Engineer: How does a nanobody grip a surface where acidic side chains, which favor water, lie among greasy ones that favor burial? That is the problem posed by this DUF177 domain-containing protein from an Acholeplasmataceae bacterium.

The target sequence: MKWSLQQLHKHNGKPFSFSGTFNFEKEIENISDILGISEVEVEGIGRNVFEDDFKFDLHIRATLTLEDARTLEPVLYPLDLEVSEVFSTNPDNADAYFVEKNTIDLRPLVWECILLEKPMRIVKEEVTDN

The starting nanobody: QVQLVESGGGSVQAGGSLRLSCAASGSILLAGKMGWYRQAPGKQRELVAAIRLLGNTRYADFVKGRFTISRDNAKNTVYLQMNSLKPEDTAVYYCKARRPETVGKRDRYAYWGQGTQVTVSS

Analyst: Every structure and outcome here is a model's prediction, not a measurement. Numbering runs sequentially along each chain rather than by an antibody scheme. Swaps are always in the binder, and each variant is made from and compared with the best design so far, the incumbent.

Engineer: Gain, loss or no change from Gly32Tyr + Arg52Tyr?

Analyst: A large predicted loss. In CDR2, Arg52 forms salt bridges with target Glu85 and Glu112 and lies against target Tyr97. In CDR1, Gly32 grazes target Glu112 and Leu116. The variant has no reliable pose, so lost charge pairing and crowding at 32 are only possible causes.

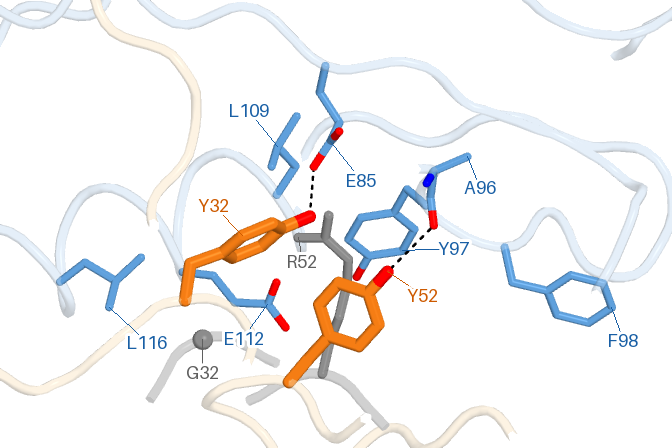
Arg52Tyr + Gly32Tyr near target Glu85, Tyr97, Glu112 and Leu116, with old side chains gray, new ones orange and target residues blue. The close-ups each come from a single predicted structure, whose polar contacts are dashed; the text counts only contacts that most of the models share.

Engineer: Would Gly32Arg + Arg52Trp + Thr102Asn make a stronger or a weaker candidate?

Analyst: Much weaker, it seems, and again the model cannot place it. Tryptophan cannot replace Arg52's salt bridges, and a new arginine at 32 evidently doesn't compensate. Thr102, in CDR3, only skims target Glu82 and Val83.

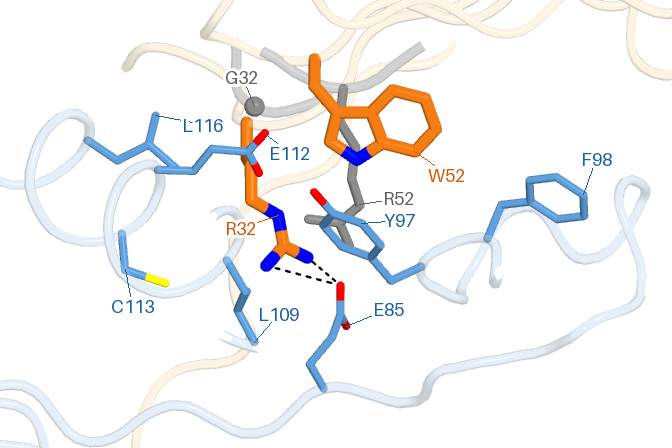
Arg52Trp + Gly32Arg near target Glu85, Tyr97 and Glu112.

Engineer: Would Leu30Arg + Arg58Asn + Arg98Lys help or hurt?

Analyst: Help, by prediction, and this becomes the incumbent. Leu30 rests on target Leu116, whereas Arg30 hydrogen-bonds to the backbone of target Leu115 and Lys118 and lies against Met120, despite Lys118's like charge. Asn58 keeps the contact with target Phe98 and now hydrogen-bonds to target Pro91's backbone. Lys98 preserves the salt bridge to target Asp95. The new backbone bonds may explain the gain, though no swap is isolated.

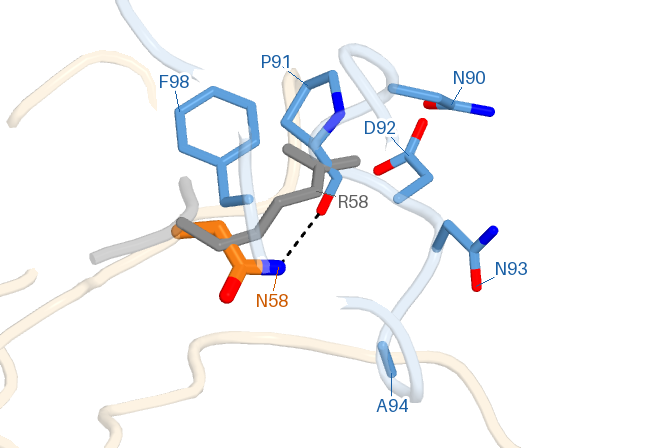
Arg58Asn near target Pro91, Asp92 and Phe98.

Engineer: Is Glu101Gln + Val103Lys worth pursuing?

Analyst: Not for binding, which is predicted to be about unchanged, so the incumbent stays. Position 101 hardly touches the target either way. Lys103 still lies against target Glu82, but lacks valine's backbone hydrogen bond to it and forms no salt bridge.

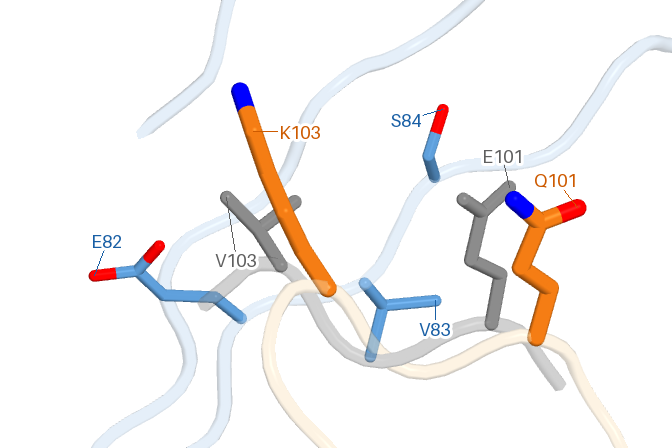
Val103Lys + Glu101Gln near target Glu82, Val83 and Ser84.

Engineer: Gain, loss or no change from Gly32Glu + Arg52Glu + Lys98Gln?

Analyst: A heavy computed loss, with no dependable pose. Both new glutamates would sit near target Glu112, and Gln98 gives up the charge that pairs with target Asp95. Repulsion is a reasonable inference.

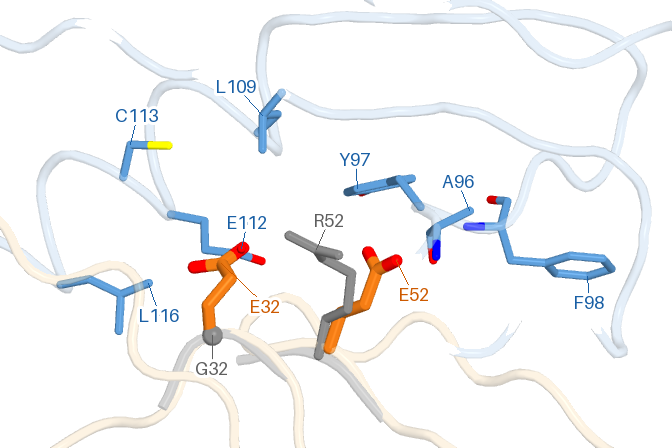
Arg52Glu + Gly32Glu, laid onto the earlier design's pose, near target Tyr97, Glu112 and Leu116.

Engineer: Is Arg52Gln + Arg99Lys + Arg108Ile a stronger or a weaker candidate?

Analyst: Far weaker, it seems. Gln52 rests on target Tyr97 and Phe98 but loses the salt bridges, and binder Lys98 picks up target Glu85. Positions 99 and 108 make little contact before or after. With Gly32 intact this time, suspicion falls on losing Arg52.

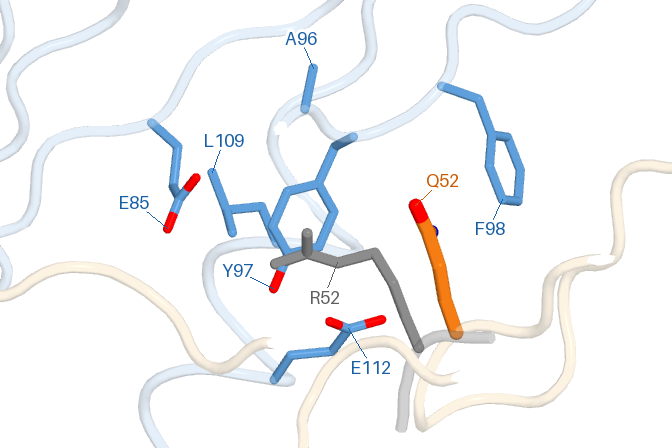
Arg52Gln near target Glu85, Tyr97 and Glu112.

Engineer: Would Gly32Arg + Asn56Lys help or hurt?

Analyst: Hurt badly, the model says, and it finds no trustworthy pose. Asn56 lies against target Tyr97 and hydrogen-bonds to target Phe98's backbone, a fit that the longer lysine may not reproduce. Arg32 could also crowd the target helix. Extra positive charge is apparently not enough, even on an acidic surface.

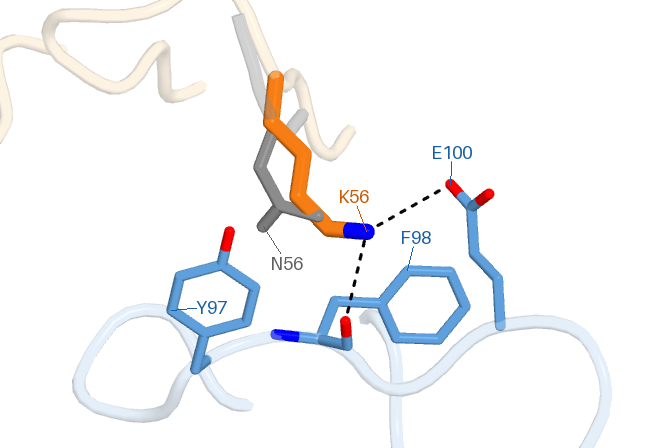
Asn56Lys near target Tyr97, Phe98 and Glu100.

Engineer: Is Lys33Arg + Leu53Ile worth pursuing?

Analyst: No, it is predicted to bind worse. Arg33 keeps lysine's hydrogen bonds to the backbone of target Ala94 and Ala96. But Leu53 covers target Glu112, Leu115 and Leu116, while Ile53 reaches only Glu112. Branching closer to the backbone probably costs it the hydrophobic contacts.

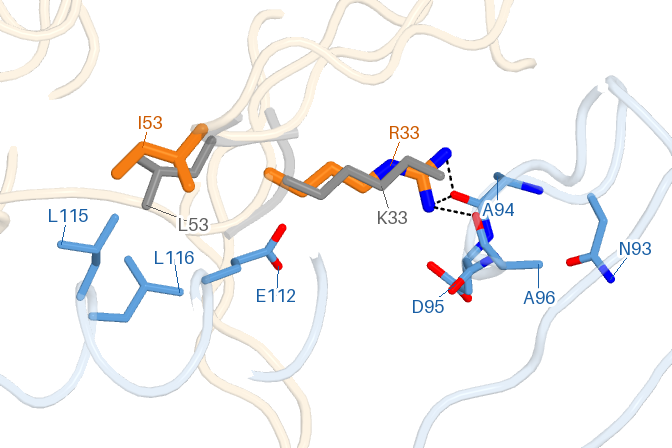
Lys33Arg + Leu53Ile near target Ala94, Ala96, Glu112, Leu115 and Leu116.

Engineer: Gain, loss or no change from Gly32Ser + Thr57Asp + Arg99His?

Analyst: No real change is predicted, so the incumbent stands. Ser32 grazes the helix as glycine does, suggesting a small side chain can fit. Asp57 turns a faint contact into a like-charge approach to target Glu100, with no evident net cost. Position 99 has no lasting contact either way.

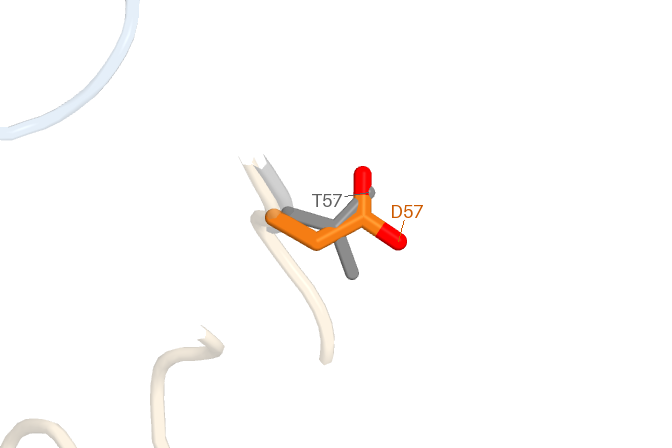
Thr57Asp, with no target residue close enough to be drawn.

Engineer: Would Arg30Ser + Gly32Asn + Glu101Asp be stronger or weaker?

Analyst: Weaker, it seems. Ser30 only brushes target Leu116, giving up arginine's backbone hydrogen bonds and its contact with target Met120. Asn32 now rests on target Leu116, and Asp101 drifts out of contact. Lost reach at 30 is the likeliest cause.

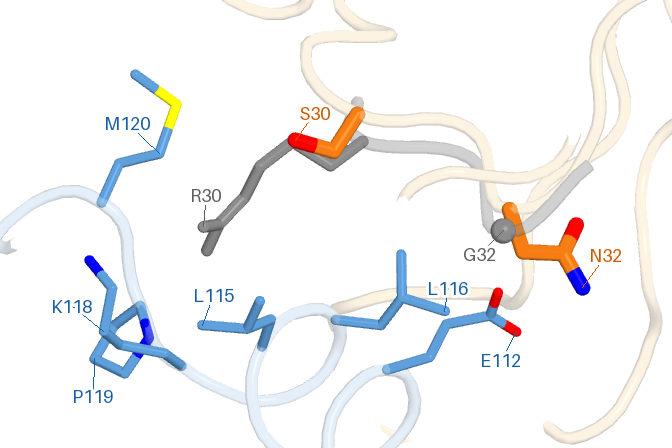
Arg30Ser + Gly32Asn near target Leu115, Leu116, Lys118 and Met120.

Engineer: Would Gly32Tyr + Arg52Phe + Asn58Ile help or hurt?

Analyst: Hurt severely, by prediction, leaving no credible pose. Phenylalanine cannot form salt bridges, and isoleucine's side chain cannot hydrogen-bond to target Pro91. Bulk at 32 again confounds the reading.

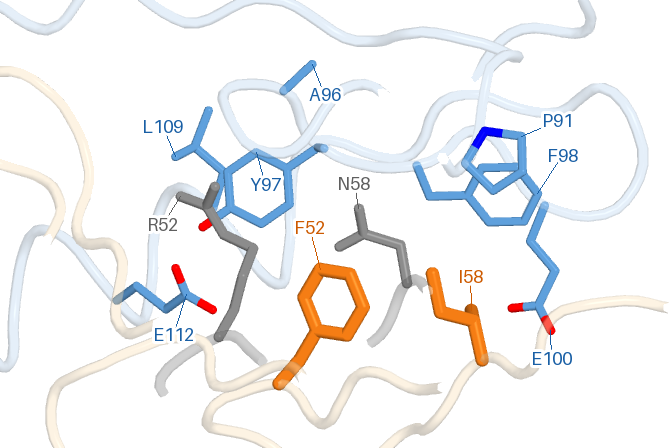
Arg52Phe + Asn58Ile near target Pro91, Tyr97, Phe98 and Glu112.

Engineer: Is Ile28Met + Val103Ile worth pursuing?

Analyst: Not for binding; the prediction is about level and the incumbent remains. Ile103 keeps valine's packing and backbone bond with target Glu82. Met28 newly reaches target Met120, while binder Arg30 loses its bond to target Lys118, so these may cancel.

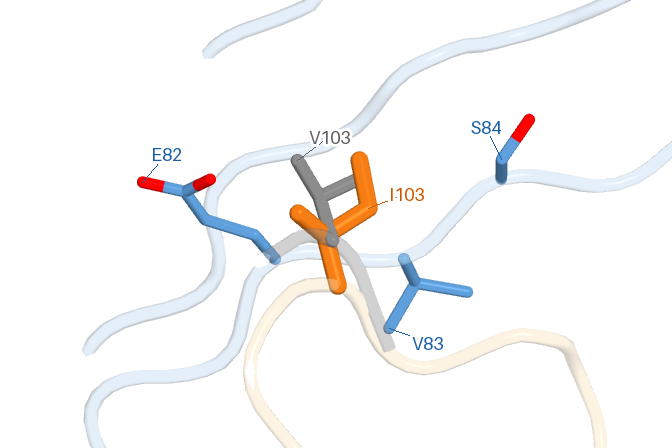
Val103Ile near target Glu82, Val83 and Ser84.

Engineer: Gain, loss or no change from Leu53Ala + Thr102Lys?

Analyst: A predicted loss. Ala53 retains target Glu112 but falls short of Leu115 and Leu116. Lys102 goes from slight contact to a salt bridge with target Glu117, which apparently cannot repay the uncovered leucines.

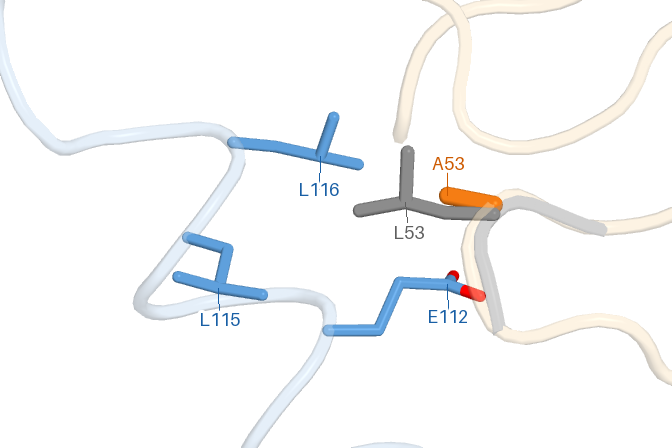
Leu53Ala near target Glu112, Leu115 and Leu116.

Engineer: Is Leu54Tyr + Arg99Ser stronger or weaker?

Analyst: Much weaker, it seems, with no convincing pose. Leu54 nestles against target Trp111 and Glu112, where a rigid ring may not fit. Arg99 has no lasting contact and histidine was tolerated there, so I suspect 54, without proof.

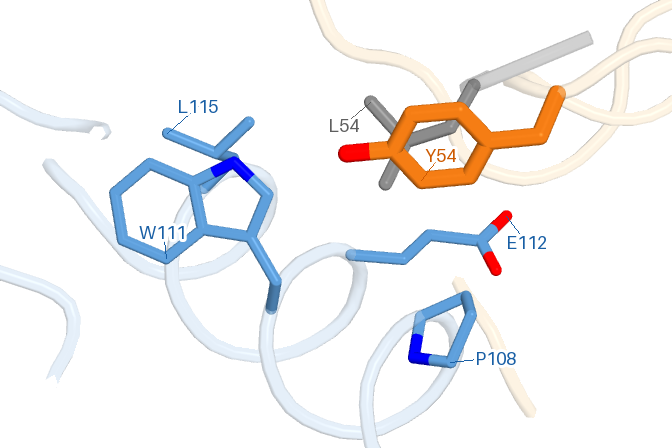
Leu54Tyr near target Pro108, Trp111, Glu112 and Leu115.

Engineer: Would Gly32Ala + Asn56Phe + Glu101Gln help or hurt?

Analyst: Hurt greatly, the model says. Phe56 lies against target Pro108, abandoning target Tyr97 and the hydrogen bond to Phe98's backbone. Ala32 and Gln101 keep their predecessors' faint contacts, which points toward the loss of asparagine.

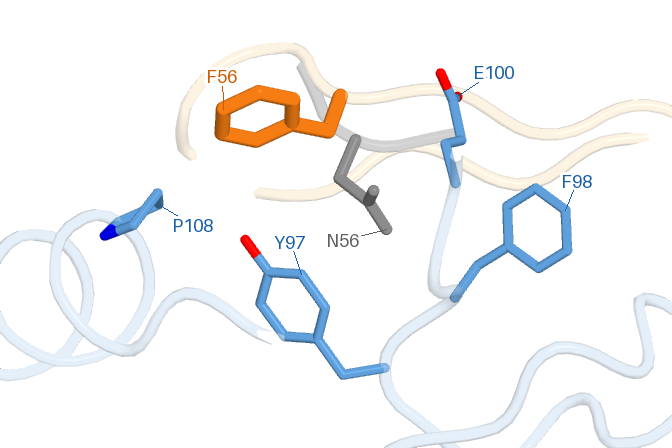
Asn56Phe near target Tyr97, Phe98 and Pro108.

Engineer: Is Leu53Tyr + Pro100Phe + Lys105Arg worth pursuing?

Analyst: Yes, it is predicted to bind better and becomes the incumbent. Tyr53 covers target Glu112, Leu115 and Leu116, as leucine does. Phe100 keeps proline's contact with target Leu116 and adds Cys113. Arg105 forms a salt bridge with target Glu117, where lysine has no lasting contact in the previous incumbent. Binder Leu54 also gains contact with target Leu115. Fuller coverage of the helix plausibly helps, but the credit cannot be divided.

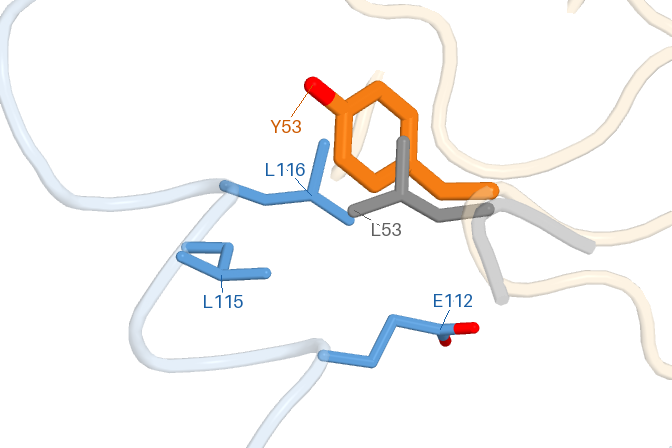
Leu53Tyr near target Glu112, Leu115 and Leu116.

Engineer: Gain, loss or no change from Ala31Phe + Val103Lys?

Analyst: A predicted gain, giving a new incumbent. Phe31, like alanine, only grazes target Leu116, so contacts reveal no role for it. Lys103 gives up valine's contact with target Val83, but keeps the backbone bond to target Glu82 and adds a salt bridge to it. The earlier Lys103 variant had neither, so the benefit may depend on the surrounding loop.

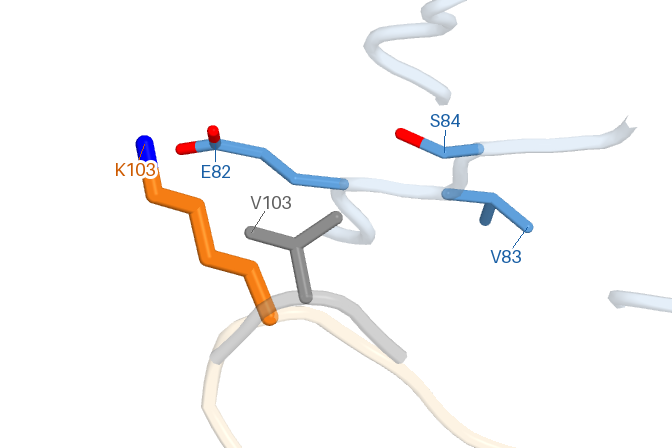
Val103Lys near target Glu82, Val83 and Ser84.

Engineer: Would Phe31Asp + Tyr53Ala + Phe100Val be stronger or weaker?

Analyst: Far weaker, it seems. Ala53 scarcely reaches target Glu112 and Leu116, and Val100 loses phenylalanine's contacts with target Val83, Cys113 and Leu116. Asp31 stays marginal, while binder Arg30 loses its hold on target Leu115 and Met120. Shrinking these side chains probably leaves the hydrophobic patch exposed.

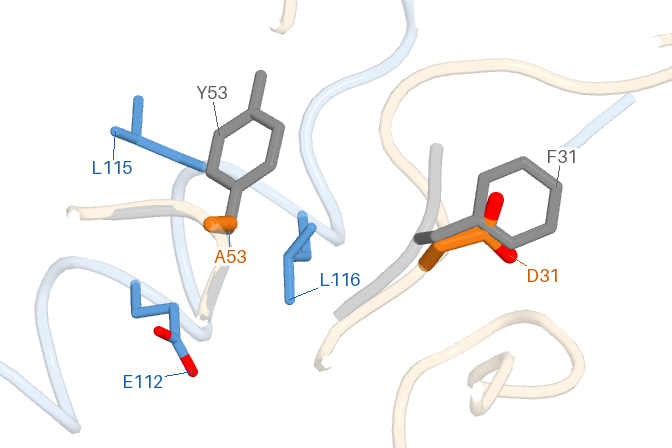
Tyr53Ala + Phe31Asp near target Glu112, Leu115 and Leu116.

Engineer: Which design comes out best overall?

Analyst: The one carrying Leu30Arg + Ala31Phe + Leu53Tyr + Arg58Asn + Arg98Lys + Pro100Phe + Val103Lys + Lys105Arg. It is predicted to bind far better than the start, with a confidently modelled interface.

Its sequence: QVQLVESGGGSVQAGGSLRLSCAASGSILRFGKMGWYRQAPGKQRELVAAIRYLGNTNYADFVKGRFTISRDNAKNTVYLQMNSLKPEDTAVYYCKAKRFETKGRRDRYAYWGQGTQVTVSS

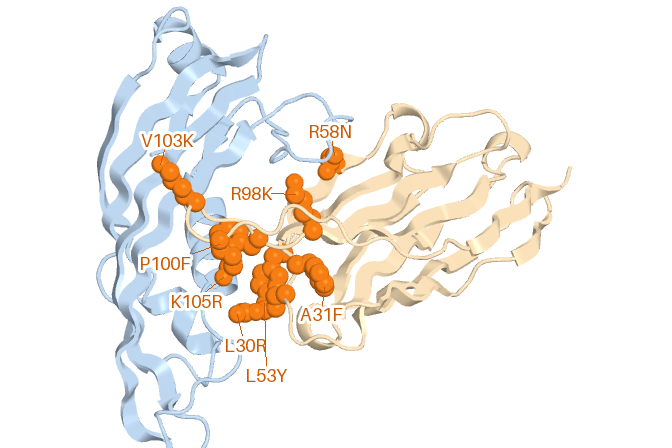
The whole final complex, target pale blue and binder pale orange, with side chains that differ from the start as orange spheres.

Engineer: So what does this target want from a binder?

Analyst: The predictions favor positive charges placed against particular target acids: Arg52 at Glu85 and Glu112, Lys103 at Glu82, and Arg105 at Glu117. They favor covering the target helix from Trp111 to Leu116 with tyrosine or leucine at 53, leucine at 54 and phenylalanine at 100. They also favor hydrogen bonds to the target's backbone from Arg30, Lys33, Asn56 and Asn58.

They disfavor replacing Arg52 or Asn56, shortening 30, 53 or 100, and putting tyrosine at 54. Position 32 looks safest as glycine or serine. Since every swap comes with others, these preferences remain inferences from predicted combinations.